# Shaping a helical minibinder against a PIN domain-like protein

How does a small binder cover a surface where greasy and charged groups lie side by side? The site on this target, a bacterial nucleic acid-binding protein with a PIN-like domain, mixes aromatic and aliphatic side chains with acidic and other polar ones. A partner must bury the former without stranding the latter.

Target sequence: MKIVLDTNVLVSGLLTPYGPNGEIIRLISAGVLTVQYDSRIFLEYQDVLARPRFQFDMQDVNTFLAWLKQTGQVVFGAPLGKRLPDPDDEPFLEVAIAGQAVCIITGNKKHFPKAVRQNVTIFSPAEFIEFFRKHNEGTGQAHPQG

Starting binder, 77 residues: NEEKKMRIVKKLKELNTEIWDEAGRTKSPEQRKKLLKLFFRILKVLAEAMEGKLTAEELQKILEEIKEAFEEAKKIQ

Backbone model:
């Protein structure tokens, strides 16, 4: 399953190995989720995970990022026709469109307004886990959002 | 051979899921820290295997070592 992952979800899941954010990390580590990214997104992952306030062991961070490179997908997106409220979010949407991602997973949906997201599905971490369970376990119990 | 490597890689992925789940369930910070180190050790081994850096024999030995370490980590209070 192809997804685009907001940096804050990645950080939260690595800080706490439980709840929806932690479950997303587990699914990535199992090779079930294919994270789509470009160089801007990957550099943001590196930069944010290296921030001293998170106190990550940098060997562990580098191991996880190497795993993302091995199991993920580099995607070359085109610039958006319309701007997002935060320009730093534009790479995530550009990659999701070009890579035909199932969704962007983010704790902050308002960063991807309907008017500009070109029908890309946006899930919170909790919504994604609910969606994933229904689409990968279910017969007749699916309740898609969107 | 490559078939044997892929079977061992599958077992490492399954073990890593068990380790992550135990790390999420434990109430012991010491146990969690140990389990997370095992989790990242497996990810590193999997990445090296995908780069062709490990033989099936090396992978099998690593799998057994991590299984033992996991059982010991589960005993931490």
């Amino acid at each position: 399953m192809k997804i685009v992952l907001d940096t804050n979800v990645l950080v939260s899941g690595l800080l706490t190995p439980y709840g929806p954010n932690g479950e997303i990390i587990r699914l990535i580590s199992a090779g079930v989720l294919t994270v789509q990214y470009d160089s801007r997104i990957f550099l943001e992952y590196q930069d944010v995970l290296a921030r001293p306030r998170f106190q990550f062991d940098m060997q562990d961070v580098n191991t996880f990022l190497a795993w993302l490179k091995q199991t993920g997908q580099v995607v070359f997106g085109a610039p958006l026709g319309k701007r997002l409220p935060d320009p730093d979010d534009e790479p995530f949407l550009e990659v999701a469109i070009a890579g035909q991602a199932v969704c962007i997973i983010t704790g902050n949906k308002k960063h991807f307004p309907k008017a500009v997201r070109q029908n890309v599905t946006i899930f919170s971490p909790a919504e994604f886990i609910e969606f994933f369970r229904k689409h990968n376990e279910g017969t007749g119990q699916a309740h898609p959002q969107g | 051979n490559e078939e044997k490597k892929m079977r061992i890689v599958k077992k490492l992925k399954e073990l890593n899921t068990e380790i992550w789940d135990e790390a999420g369930r434990t109430k012991s910070p010491e146990q969690r820290k140990k389990l997370l180190k095992l989790f990242f050790r497996i990810l590193k081994v999997l990445a090296e295997a995908m780069e062709g850096k490990l033989t099936a024999e090396e992978l099998q030995k690593i799998l057994e070592e991590i299984k033992e370490a996991f059982e010991e980590a589960k005993k931490i209070q």

All structures and binding effects here come from computation, and none is measured.

At the start, the binder's first helix lays Trp20 against target Pro17, Gly22, Ile25 and Arg26. Its second helix sets Phe40, Leu43, Leu46 and Met50 along a patch containing target Phe64 and Trp67, while binder Lys37 forms salt bridges with target Asp57 and Asp60. Each candidate is made from, and compared with, the best design so far, called the incumbent.

## A47T

What happens when Ala47, in the binder's second helix, becomes threonine?

The modelled interaction gets stronger, and this candidate becomes the incumbent. Alanine only grazes target Trp67 and Gln70, whereas threonine packs against Gln70. Its small branched side chain probably fills spare room, and its hydroxyl may suit the polar neighbor.

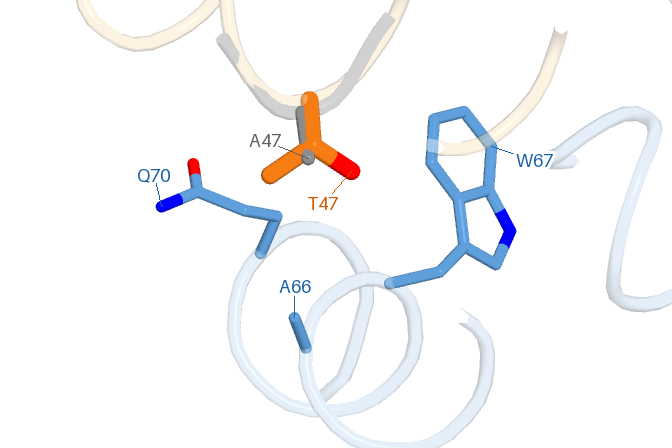
A47T beside target Ala66, Trp67 and Gln70, with the old side chain gray, the new one orange and target residues blue. Here and below, any dashes link polar atoms that lie close in one sampled model; the text follows the consensus of the predictions, so the two can differ.

## A23L

How does leucine fare in place of Ala23 in the first helix?

It is predicted to destabilize the complex severely, so alanine stays. Leucine turns a glancing contact with target Pro17 into real packing, and binder Asp21 no longer lies near the like-charged target Glu23. Both sound helpful, so the contacts do not explain the loss. The extra bulk may push the helix out of position.

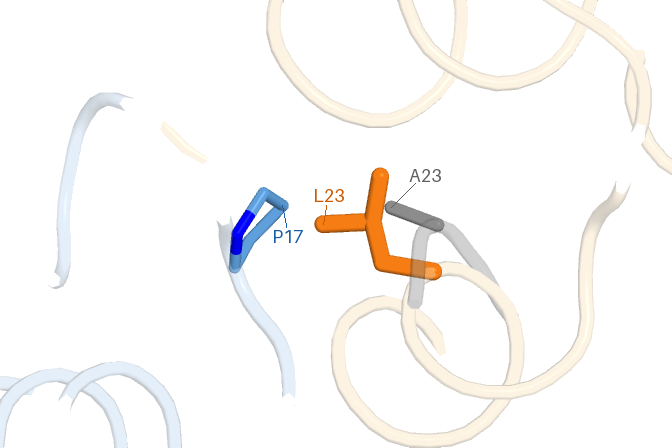
A23L beside target Pro17.

## K13R

Does swapping Lys13 for arginine in the first helix matter?

The modelled interaction is about the same, and the mutation is dropped. Lysine brushes target Ala30 and Pro144; arginine brushes Ala30, Gly31 and Trp67, while binder Ala23 settles against target Pro17. Neither long, positive side chain finds a firm hold.

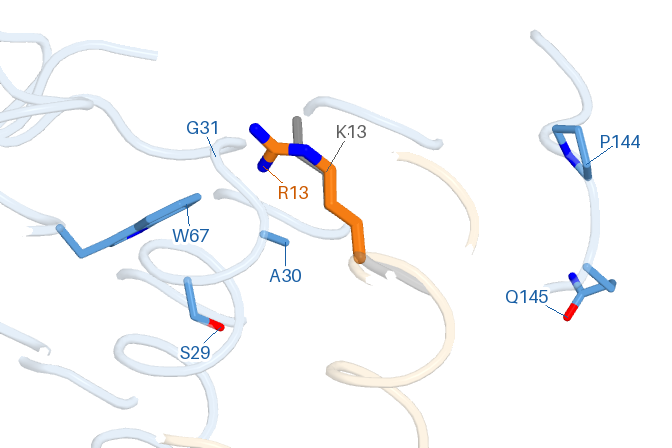
K13R near target Ala30, Gly31, Trp67 and Pro144.

## E14D

What follows from shortening Glu14, in the first helix, to aspartate?

Predicted stability hardly moves, and the incumbent stands. Neither residue makes a steady contact with the target, and the negative charge is preserved.

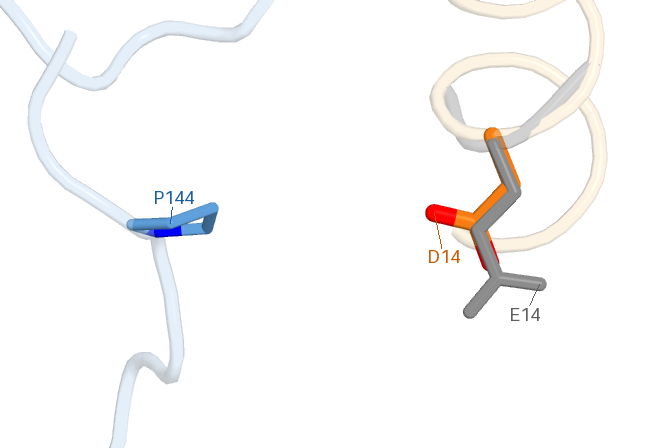
E14D with target Pro144.

## E51Q and I66V

What is the effect of glutamine at position 51 in the second helix, together with valine at position 66 in the third?

The pair is predicted to stabilize the complex, and both mutations are carried forward. Glu51 hydrogen-bonds to target Gln70, which the new glutamine only skims in this model. Binder position 66 has no steady target contact with either side chain. Elsewhere, binder Lys37 gains packing against target Asp60, and binder Leu43 against target Thr63. The second helix may sit more snugly, but neither mutation can be credited alone.

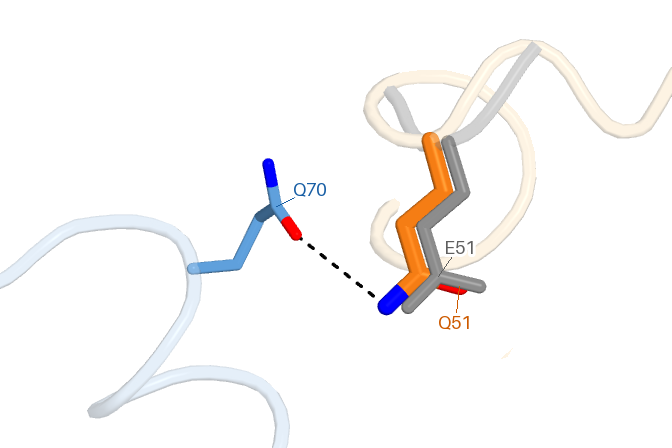
E51Q beside target Gln70.

## T17N

How does the complex respond to asparagine in place of Thr17 in the first helix?

There is no appreciable change in the modelled interaction, so threonine remains. Asparagine keeps the packing against target Arg26 and adds a hydrogen bond to it, while binder Lys37 loses its packing against target Asp60. A new hydrogen bond may bring little when it merely replaces one to water.

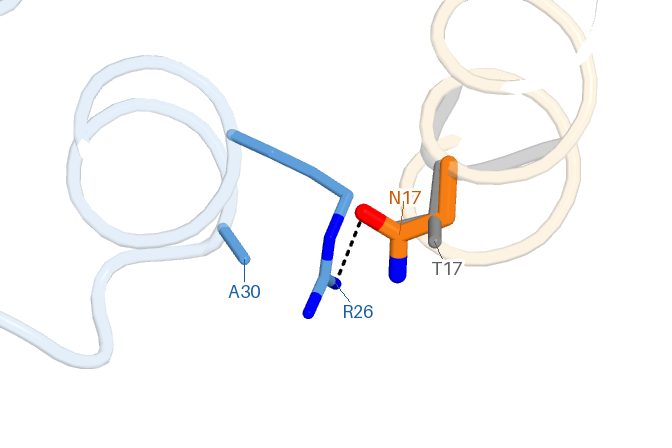
T17N near target Arg26 and Ala30.

## K13F

What does phenylalanine do in place of Lys13?

It strengthens the modelled interaction and joins the incumbent. Where lysine only grazes target Ala30 and Trp67, the ring packs against both and against Pro144. These neighbors are largely nonpolar, so a hydrophobic side chain plausibly covers them better than lysine or arginine does.

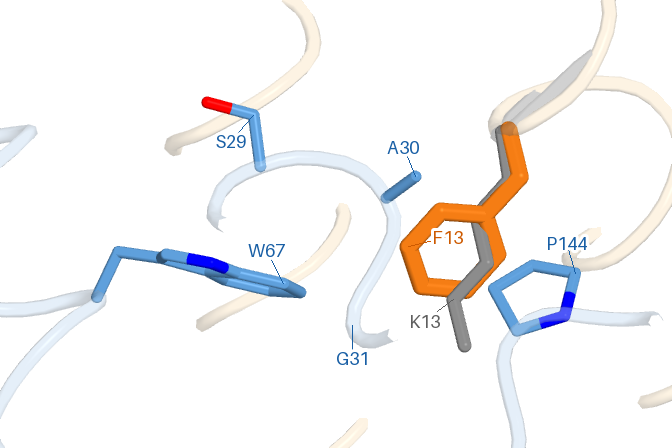
K13F near target Ala30, Trp67 and Pro144.

## K10S and L43M

What comes of serine for Lys10 in the first helix, combined with methionine for Leu43 in the second?

Predicted stability stays level, and neither mutation is kept. Position 10 has no steady target contact before or after. Methionine covers the same target residues as leucine, namely Ser29, Thr63, Phe64 and Trp67, and binder Phe40 gains contact with Thr63. One medium-sized hydrophobic residue seems to stand in for another.

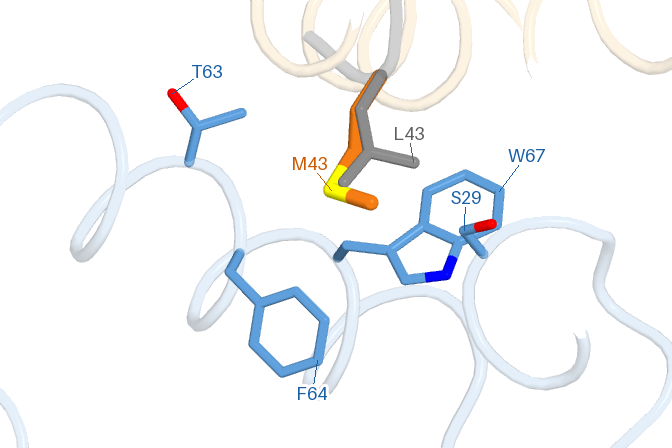
L43M among target Ser29, Thr63, Phe64 and Trp67.

## A23Y

How does tyrosine fare in place of Ala23?

The modelled interaction gets weaker, and alanine is retained. Tyrosine packs against target Pro17, but binder Arg32 and Leu36 both lose their hold on that proline. Binder Phe40 gains target Thr63, and binder Asp21 moves away from target Glu23, suggesting a shifted fit. Both larger residues tried here cost something, probably through crowding, although leucine's greater penalty shows that size is not the whole story.

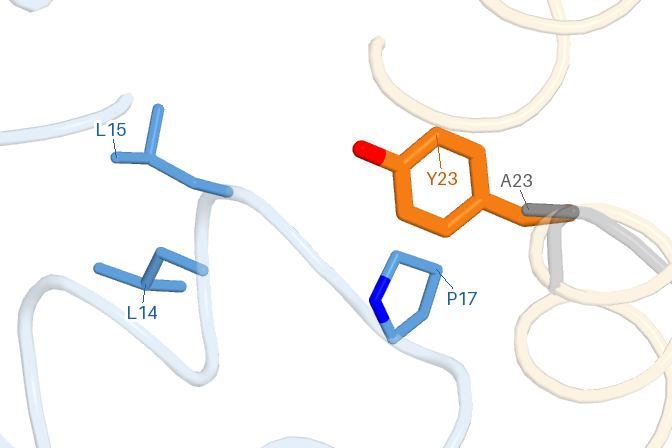
A23Y near target Leu14, Leu15 and Pro17.

## K10L and F13L

What if Lys10 and Phe13 both become leucine?

The complex is predicted to be about as stable as before, so the incumbent stays. Leu10, like lysine, makes no steady target contact. Leu13 still packs against target Ala30 and Trp67 but gives up Pro144, hinting that the first two matter more.

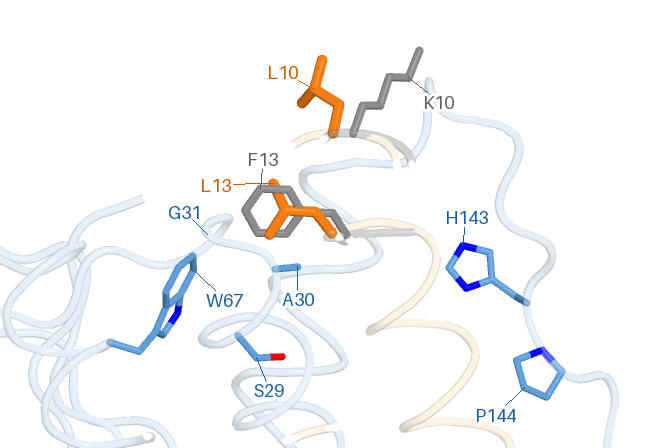
F13L and K10L, with target Ala30, Trp67 and Pro144.

## F39M and L43A

What results from changing Phe39 to methionine and Leu43 to alanine, both in the second helix?

The modelled interaction becomes far weaker, and the candidate is discarded. No reliable bound arrangement emerges, so new contacts cannot be described. In the incumbent, Phe39 rests on target Ser29, and Leu43 spans Ser29, Thr63, Phe64 and Trp67. Alanine would likely leave a hollow in the middle of this patch, but the loss of the Phe39 ring may also contribute.

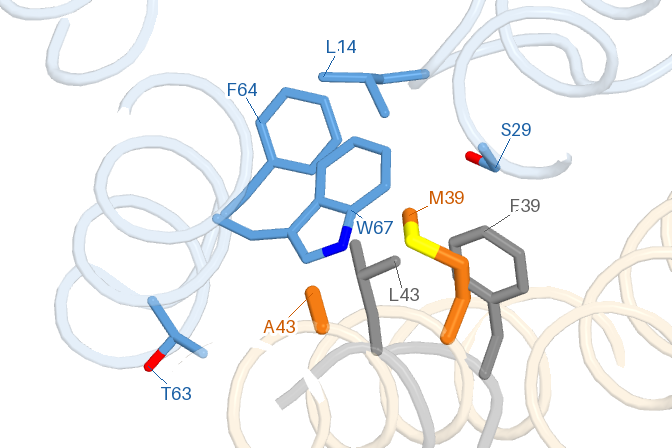
L43A and F39M, with target Ser29, Thr63, Phe64 and Trp67.

## F13M and R32Y

How do methionine for Phe13 and tyrosine for Arg32, in the second helix, work together?

They are predicted to destabilize the complex and are not adopted. Met13 keeps target Trp67 but loses Ala30 and Pro144. Tyr32 packs against target Pro17 as arginine does, yet binder Leu36 loses that proline. Binder Trp20 trades target Gly22 for Leu14, which binder Phe40 no longer reaches. With changes in both regions, the cost cannot be assigned to one mutation.

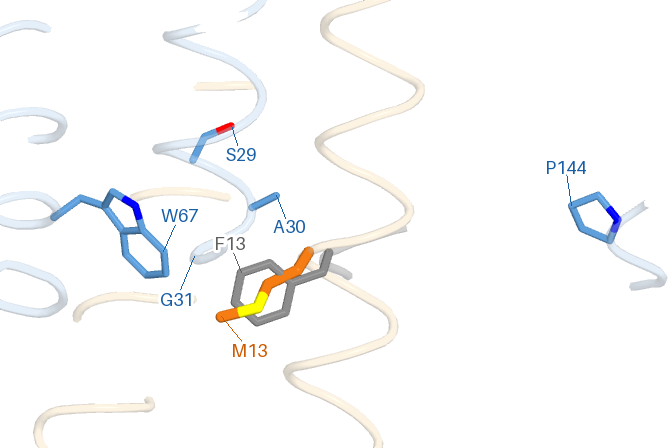
F13M near target Ala30, Trp67 and Pro144.

## Q31R and R32K

What happens with arginine for Gln31 and lysine for Arg32, neighbors in the second helix?

Predicted binding is essentially unchanged, and the incumbent holds. Position 31 makes no steady target contact in either form. Lys32 only brushes target Pro17, where arginine packs against it, so that contact appears to be of modest value.

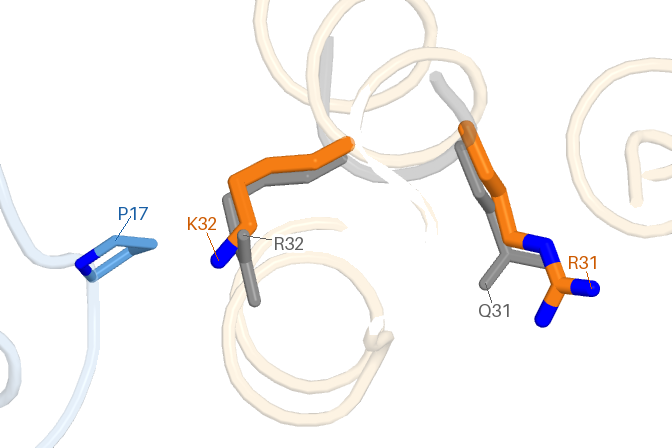
R32K and Q31R, with target Pro17.

## W20E

What is the effect of replacing Trp20 in the first helix with glutamate?

A large destabilization is predicted, and tryptophan stays. The model can no longer place the binder with confidence. Tryptophan packs against target Pro17, Gly22, Ile25 and Arg26 and hydrogen-bonds to the Gly22 backbone. Glutamate offers neither the broad ring nor its hydrogen-bond donor, and would probably put a charge in a sheltered spot.

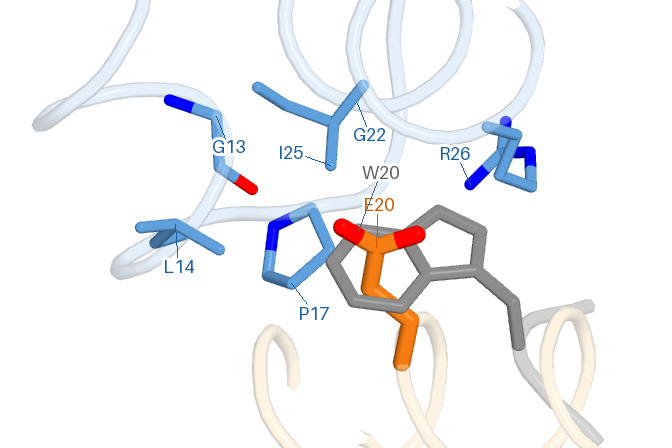
W20E among target Pro17, Gly22, Ile25 and Arg26.

## L43M

What does methionine at position 43 do on its own?

It leaves the modelled interaction much as it was, so leucine remains. Packing against target Ser29, Thr63, Phe64 and Trp67 is preserved, though binder Thr47 loses a contact with target Ala66. Either side chain appears to fill this space adequately.

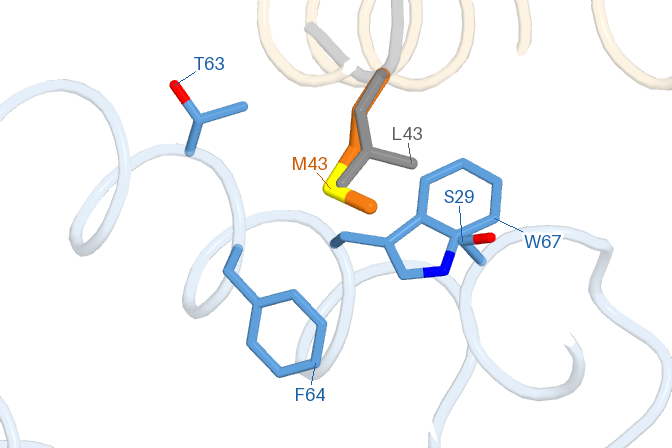
L43M beside target Ser29, Thr63, Phe64 and Trp67.

## F13L

And how does leucine at position 13 fare alone?

Predicted stability is about equal, and phenylalanine is kept. Leucine again covers target Ala30 and Trp67 without reaching Pro144. Neither an aromatic ring nor the Pro144 contact seems essential.

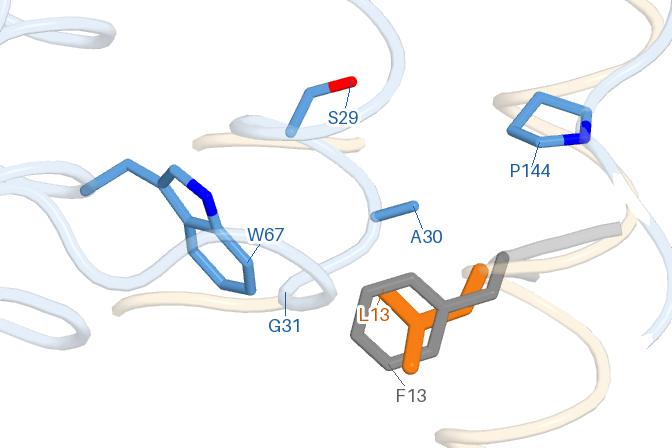
F13L beside target Ala30, Trp67 and Pro144.

## What this target wants

The best design carries K13F, A47T, E51Q and I66V. Its modelled interaction is far stronger than the starting binder's, and its interface is predicted with confidence.

Final sequence: NEEKKMRIVKKLFELNTEIWDEAGRTKSPEQRKKLLKLFFRILKVLTEAMQGKLTAEELQKILEEVKEAFEEAKKIQ

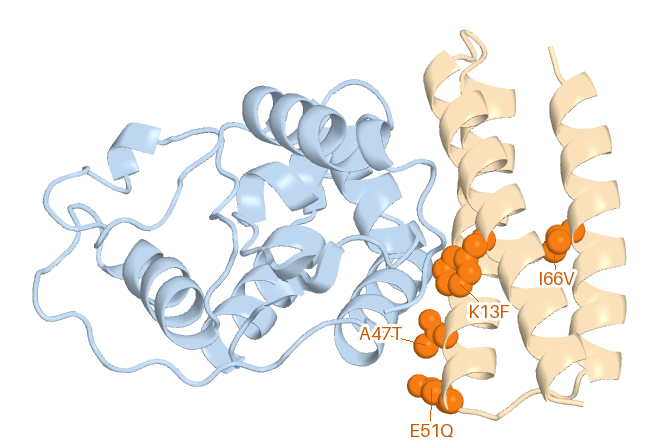
The whole final complex, with the target pale blue, the binder pale orange and side chains that differ from the start as orange spheres.

On the binder's first helix, the predictions favor tryptophan at position 20, against target Pro17 through Arg26, and phenylalanine or leucine at position 13, over target Ala30 and Trp67. Position 23 does best as a small alanine.

On the second helix, they favor keeping Phe39 together with leucine or methionine at position 43, in a hydrophobic stripe with Phe40, Leu46 and Met50. Polar residues border that stripe. Binder Lys37 pairs with target Asp57 and Asp60, Thr47 packs against target Ala66 and Gln70, and Gln51 hydrogen-bonds to Gln70 in the final model. Lys37, Phe40, Leu46 and Met50 are never varied, so their importance rests on contacts alone.

The predictions argue against glutamate at position 20, bulk at position 23, lysine or arginine at position 13, and trimming positions 39 and 43 together. An extra contact helps only if the rest of the interface can accommodate it.